# A minibinder against the DUF4362 domain-containing protein of Bacillus weihaiensis

Target sequence: MNENELSRGVSSDFIPSVEDIVDSHGDIRNLETFFTYLEKVSEKVPETIRVVKYTTEGAPIIHDLAYDGENHIISTIDSTRDEFGQGDISRAICKSIEKEEMVDRTDYSLSGCDVVEHDRLILVEWE

Starting binder sequence: NKMTVEEFKKLLEKEAAKFLSEESREEFKEALKEHEKLLAKAAELISKFSREEIEEIAKNFAYDLFVAIREGNPEEEIKRFIKYLKKKLKQ

Structure prediction before any mutation:
């Protein structure tokens, strides 16, 4: 790997902001920010959050959720740093975030997306 | 000491039991059975790590595999894990 590739690897050295929700294999930073977002959506107040997840190899997958204040959540998944995926930016318009409560966890998923690959888990909250 | 695939599967089930309901544990167990051949390769590779490393790696992988099962991609996640183990062993 040459210096230019390391520099492009440095450009893939994405650093989450302090406000970002970061999911490190189930260890979630700023989970309270996610719950505040859900309140904004229920109150029909526009709001955007960023959820950063990591692949097994440590590449960030950046998931932005932009609620428009009405009926839509714009979901943007940036996997450009994932060498094993499509390596692109995928965008969908989704209807809702669904909550599924289990004995030991709550799953939060996007639903009603016009790109089906966006109908997926956002976060898992453990009890 | 070489870890068998059965020992590795039990380790993953133990780690998954810390966060999965009983129903989800059965789904997880069935996914392990379905992909046993790939998991045998993973078990061979992870045997080359220290005991402390194995516990940490298995904890993270059990979670990542659960997410992959939920998203319909467990085979691909196991293949990515194998590549990760190979890369880590080169370091």

The site on this DUF4362 protein combined strand residues (K53, Y54, T55, R105, D107, V124, W126) with loop residues (H25, G26, T56, E57, D82 to G85, V103, D104, R120, L121). It offered aromatic and aliphatic surfaces among many polar and charged groups. All structures and binding effects here were predicted rather than measured, and experiments might disagree.

The starting binder could not be placed reliably on the target. Each mutant was built on the incumbent, the best design up to that point, and compared with it.

## Binder helices 4 and 1

R80S, in binder helix 4, was computed to be unfavorable. It exchanged a long, positive side chain for a short hydroxyl, but neither design had a dependable pose, so contacts could not explain the result.

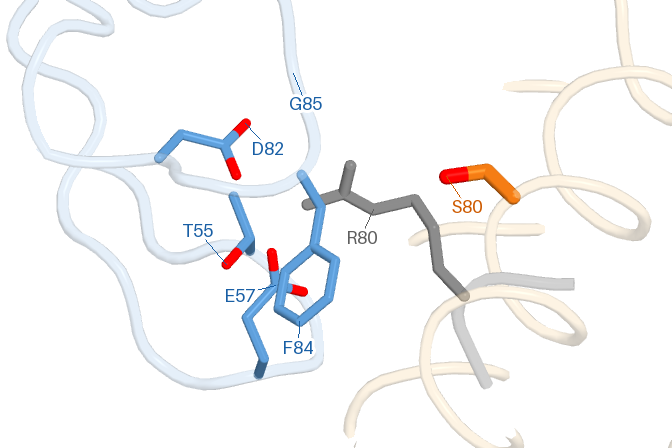
Binder swap R80S, with the old side chain in gray, the new one in orange and target T55, E57, D82, F84 and G85 in blue. Dashes in these pictures mark polar contacts in a single prediction; the text counts only contacts that most of the models share.

K83G, one turn along the same helix, decreased predicted affinity. The placement remained uncertain. Glycine removes a charge and tends to loosen helices, and either effect may have contributed.

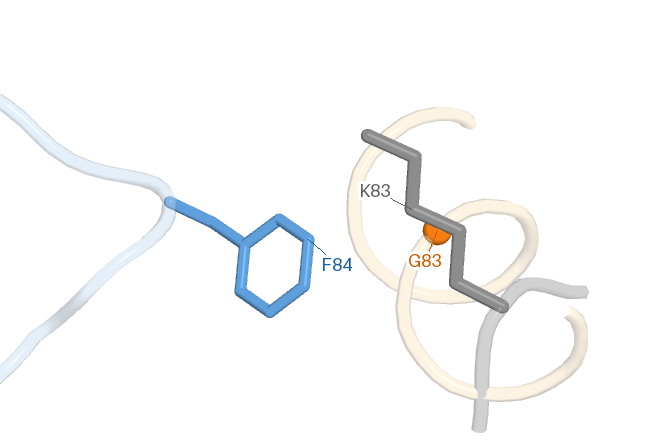
Binder swap K83G beside target F84.

With R80M, predicted affinity fell. Methionine kept much of arginine's length without its charge, which suggested that length alone was insufficient, although no reliable complex was available to check this.

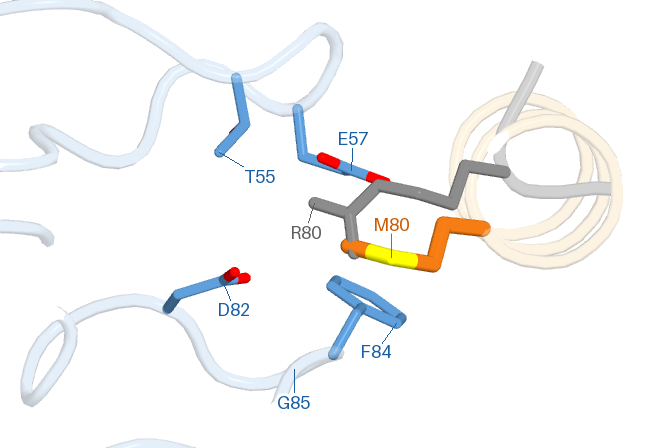
Binder swap R80M with target T55, E57, D82, F84 and G85.

F19V/R80Y was computed to be unfavorable. It shrank an aromatic residue in helix 1 and introduced one in helix 4. The binding mode stayed unresolved, and the two effects could not be separated.

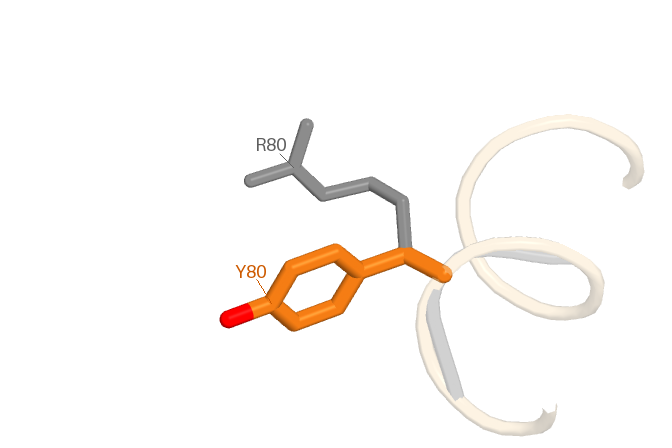
The R80Y swap, with the old binder laid onto the new pose and no target residue near enough to draw.

F19Y/R80Q lowered predicted affinity too. This pair added a hydroxyl to the helix 1 ring and put a neutral amide at position 80, again without yielding trustworthy contacts. The starting design remained the incumbent.

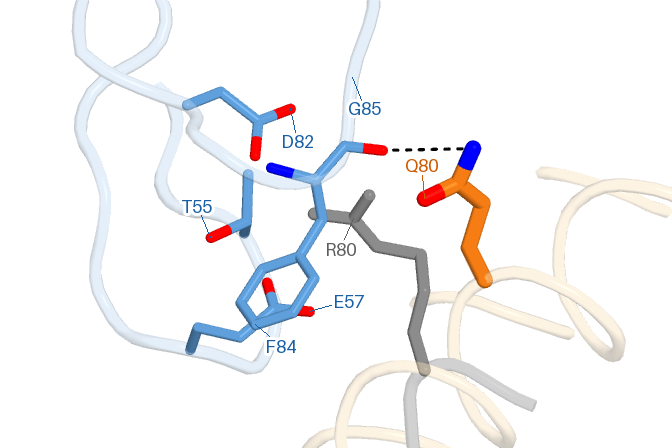
Binder swap R80Q with target T55, E57, D82, F84 and G85.

## Binder helix 3 and the target's H25 loop

D64Y, in helix 3, came out as unfavorable in the computation. A small acid became a bulky aromatic, but with no settled pose before or after, the cause was unclear.

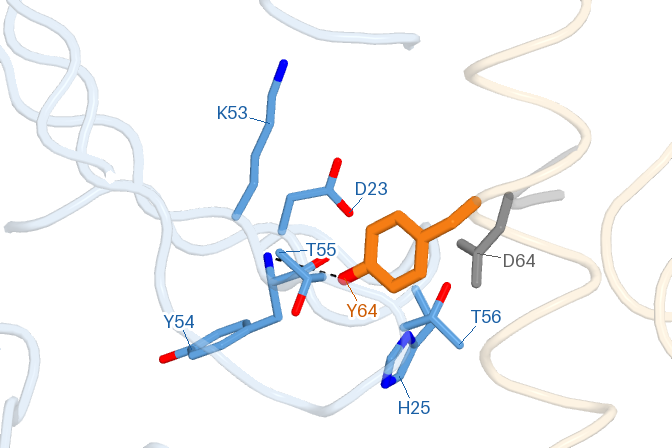
Binder swap D64Y with target D23, H25 and K53 to T56.

Y63H increased predicted affinity and became the incumbent. The binder now adopted a well-defined pose, in which H63 packed against target H25, G26 and W126 and formed hydrogen bonds to W126 and the backbone of H25. Histidine is smaller than tyrosine, and its ring nitrogens can donate and accept hydrogen bonds. It probably suited a spot that called for both a flat ring and closely spaced polar groups.

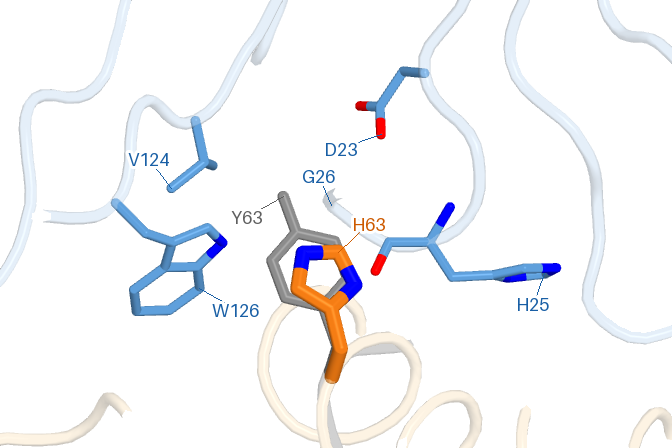
Binder swap Y63H among target D23, H25, G26, V124 and W126.

N60Q caused a large decrease in predicted affinity. Binder N60 had rested against target H25, whereas the mutant could no longer be docked with confidence. Glutamine carries the same amide one methylene farther out, so the fit here seemed sensitive to length.

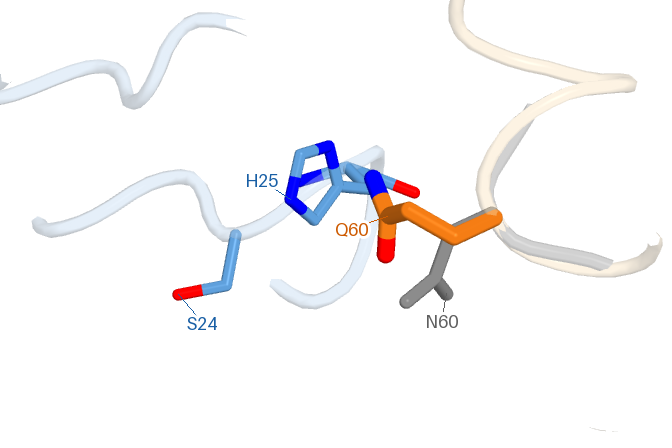
Binder swap N60Q near target S24 and H25, with the mutant laid onto the earlier design's pose.

## The periphery of binder helices 2 and 4

K48R/E76N was computed to be favorable, and both swaps were carried forward with Y63H. Position 48, in helix 2, made no lasting target contact as either lysine or arginine. In helix 4, E76 had grazed target F84, while N76 had no steady partner. Binder Y84 also lost its packing against target T56. These contacts did not explain the gain, and neither swap could be credited alone.

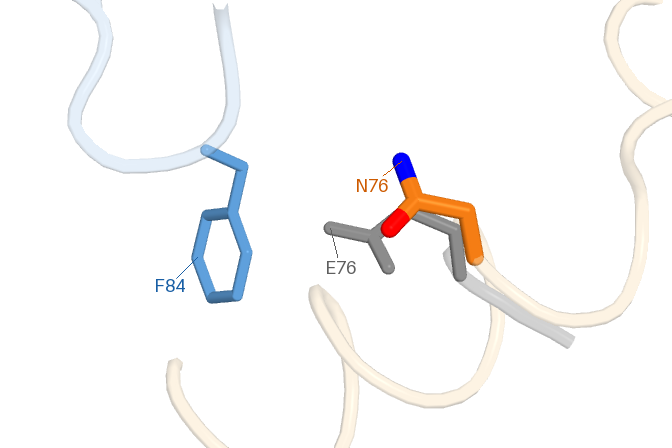
Binder swap E76N near target F84.

## Aromatic and charged contacts across the binding face

For F19W/R80N, predicted affinity dropped sharply. In the incumbent, binder F19 lay against target W126, while binder R80 formed salt bridges with target E57 and D82 and leaned on target F84. The mutant had no reliable pose. Short, neutral asparagine could not supply those salt bridges, and tryptophan may have crowded W126, but the share of each swap was unknown.

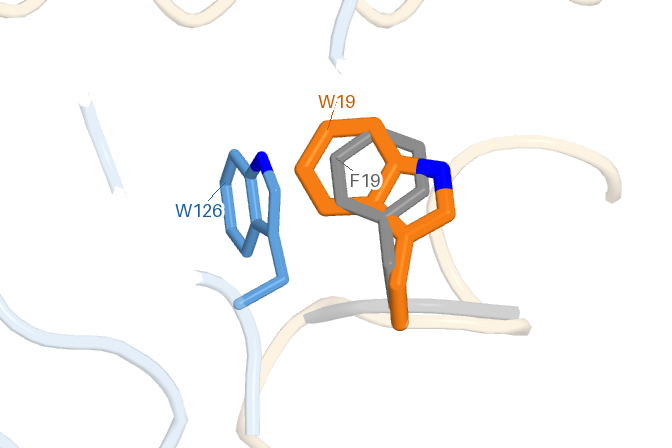
Binder swap F19W beside target W126, with the mutant laid onto the earlier design's pose.

E71M/K83H was computed to be strongly unfavorable. Binder E71 in helix 3 had packed against target L121, and binder K83 against target F84; after the swaps, the placement became uncertain. Methionine and histidine might look like good partners for those hydrophobic residues, but the carbon chains of glutamate and lysine can also pack, and their charges may have mattered.

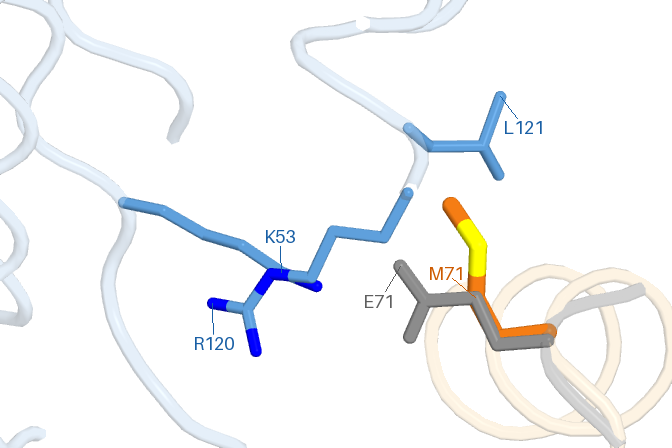
Binder swap E71M near target K53, R120 and L121, with the mutant laid onto the earlier design's pose.

F66W/V67L greatly decreased predicted affinity. Binder F66 had sat against target R105 and W126, and binder V67 had only brushed target L121. Enlarging both helix 3 residues left no dependable pose, perhaps because one or both lacked room.

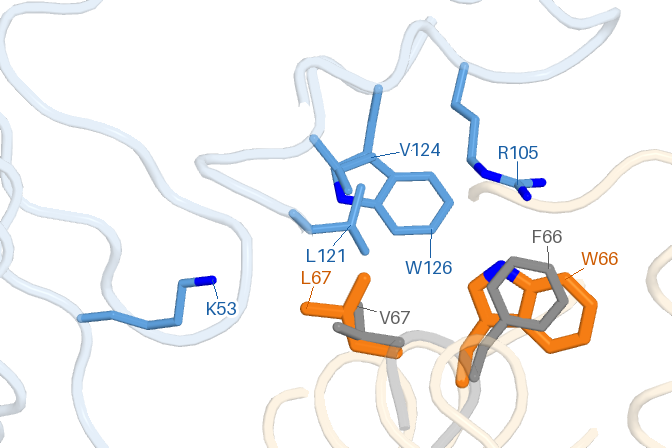
Binder swaps F66W/V67L with target K53, R105, L121, V124 and W126.

D64N/R70Q left predicted affinity essentially unchanged and was not kept. Like D64, binder N64 hydrogen-bonded to target H25 and T56; it lost the packing against H25 but bonded to the backbone of target Y54. Binder R70 had pressed against target R105 despite their shared positive charge, and Q70 made a hydrogen bond there instead.

Elsewhere, binder E71 gained a salt bridge with target R120, and binder N60 and R80 gained packing against target T56 and T55, respectively. Binder E77 lost its hydrogen bond to T56. The gains and losses may have offset each other, since relieving an apparent repulsion brought no net benefit in this pair.

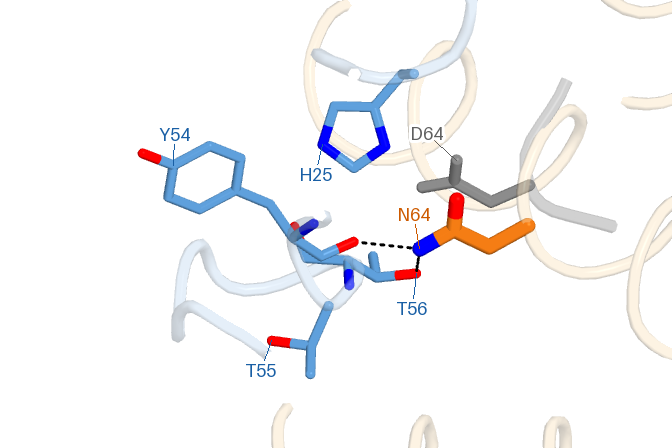
Binder swap D64N with target H25, Y54, T55 and T56.

## The target loops around E57, D82 and D104

R80W was computed to be highly unfavorable. Arginine's salt bridges to target E57 and D82 and its contact with target F84 gave way to an undefined binding mode. Tryptophan could in principle pack against a phenylalanine but could not pair with the acids. A need for a long, positive side chain would fit every swap tried at this position.

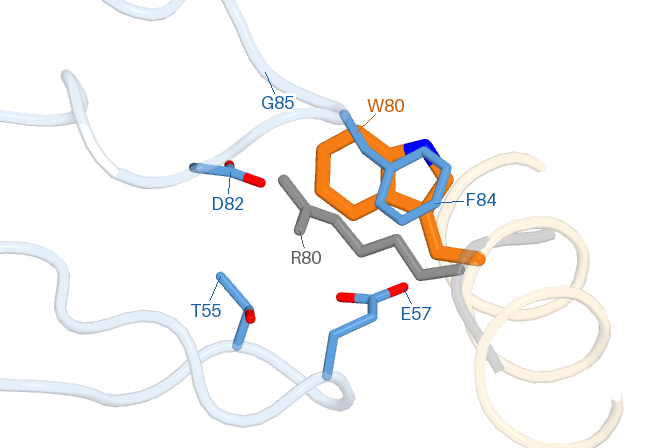
Binder swap R80W with target T55, E57, D82, F84 and G85.

S24A, in binder helix 2, produced a steep decrease in predicted affinity. The serine had hydrogen-bonded to target D104 and R105, and the alanine mutant could not be placed reliably. Because only a hydroxyl was removed, and alanine generally favors helices, those bonds probably helped anchor the binder.

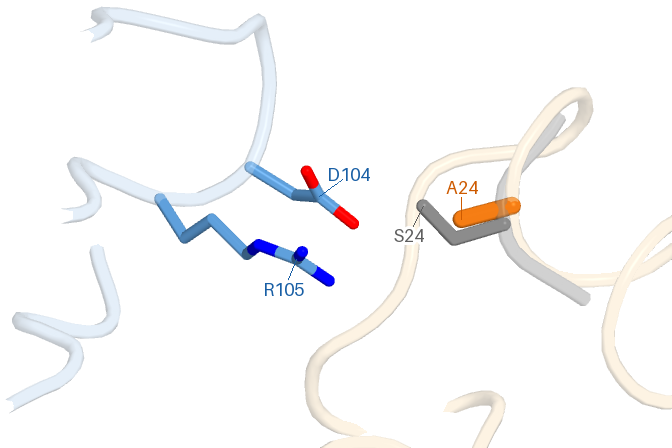
Binder swap S24A with target D104 and R105.

F81L, in helix 4, produced a large increase in predicted affinity and became the incumbent. Binder F81 had packed against target T56, whereas L81 only skimmed T56 and E57. Around it, binder F61 gained packing against T56, binder D64 a hydrogen bond to the T56 backbone, and binder R80 one to the backbone of target F84. Binder E77 lost its bond to T56. The smaller side chain may have let helices 3 and 4 settle more snugly against these loops.

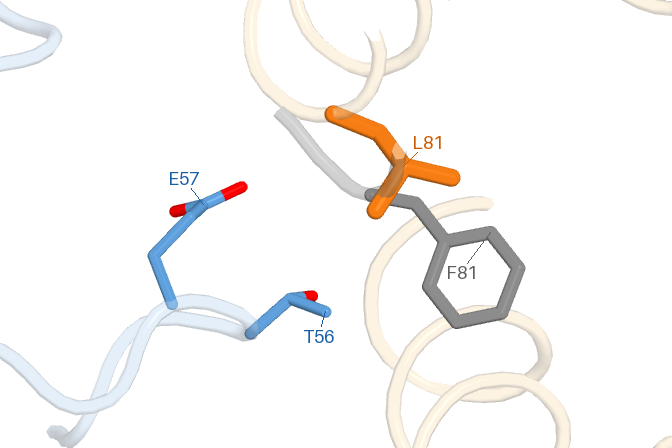
Binder swap F81L beside target T56 and E57.

## The whole interface

The best design overall carried K48R/Y63H/E76N/F81L. It was computed to be far more favorable than the start, and its interface was predicted with confidence.

Final binder sequence: NKMTVEEFKKLLEKEAAKFLSEESREEFKEALKEHEKLLAKAAELISRFSREEIEEIAKNFAHDLFVAIREGNPENEIKRLIKYLKKKLKQ

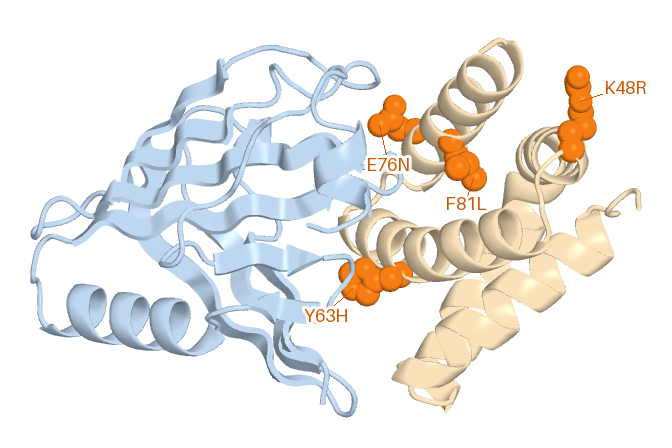
The final complex, with the target in pale blue, the binder in pale orange and the side chains that differ from the start as orange spheres.

The predictions favored a binder with histidine at position 63, bonded to the target's H25–G26 backbone and W126, flanked by a short amide at 60 and a small hydrogen-bonding residue at 64. They favored arginine at 80 for target E57, D82 and F84, a serine hydroxyl at 24 for target D104 and R105, and leucine over phenylalanine at 81, near target T56.

Other contacts completed the modelled interface, though most were not tested singly. Binder F19, L20 and F66 covered target W126, binder S21 bonded to target D104, and binder K83 and Y84 lay against target F84. Binder E71 and K87 paired with target R120 and E83, respectively.

The predictions disfavored neutral replacements for binder R80, loss of the hydroxyl at 24, glycine at 83, and added bulk at 60, at 64, or at 66 and 67 together. Overall, they preferred compact side chains and well-placed polar groups to larger aromatic rings.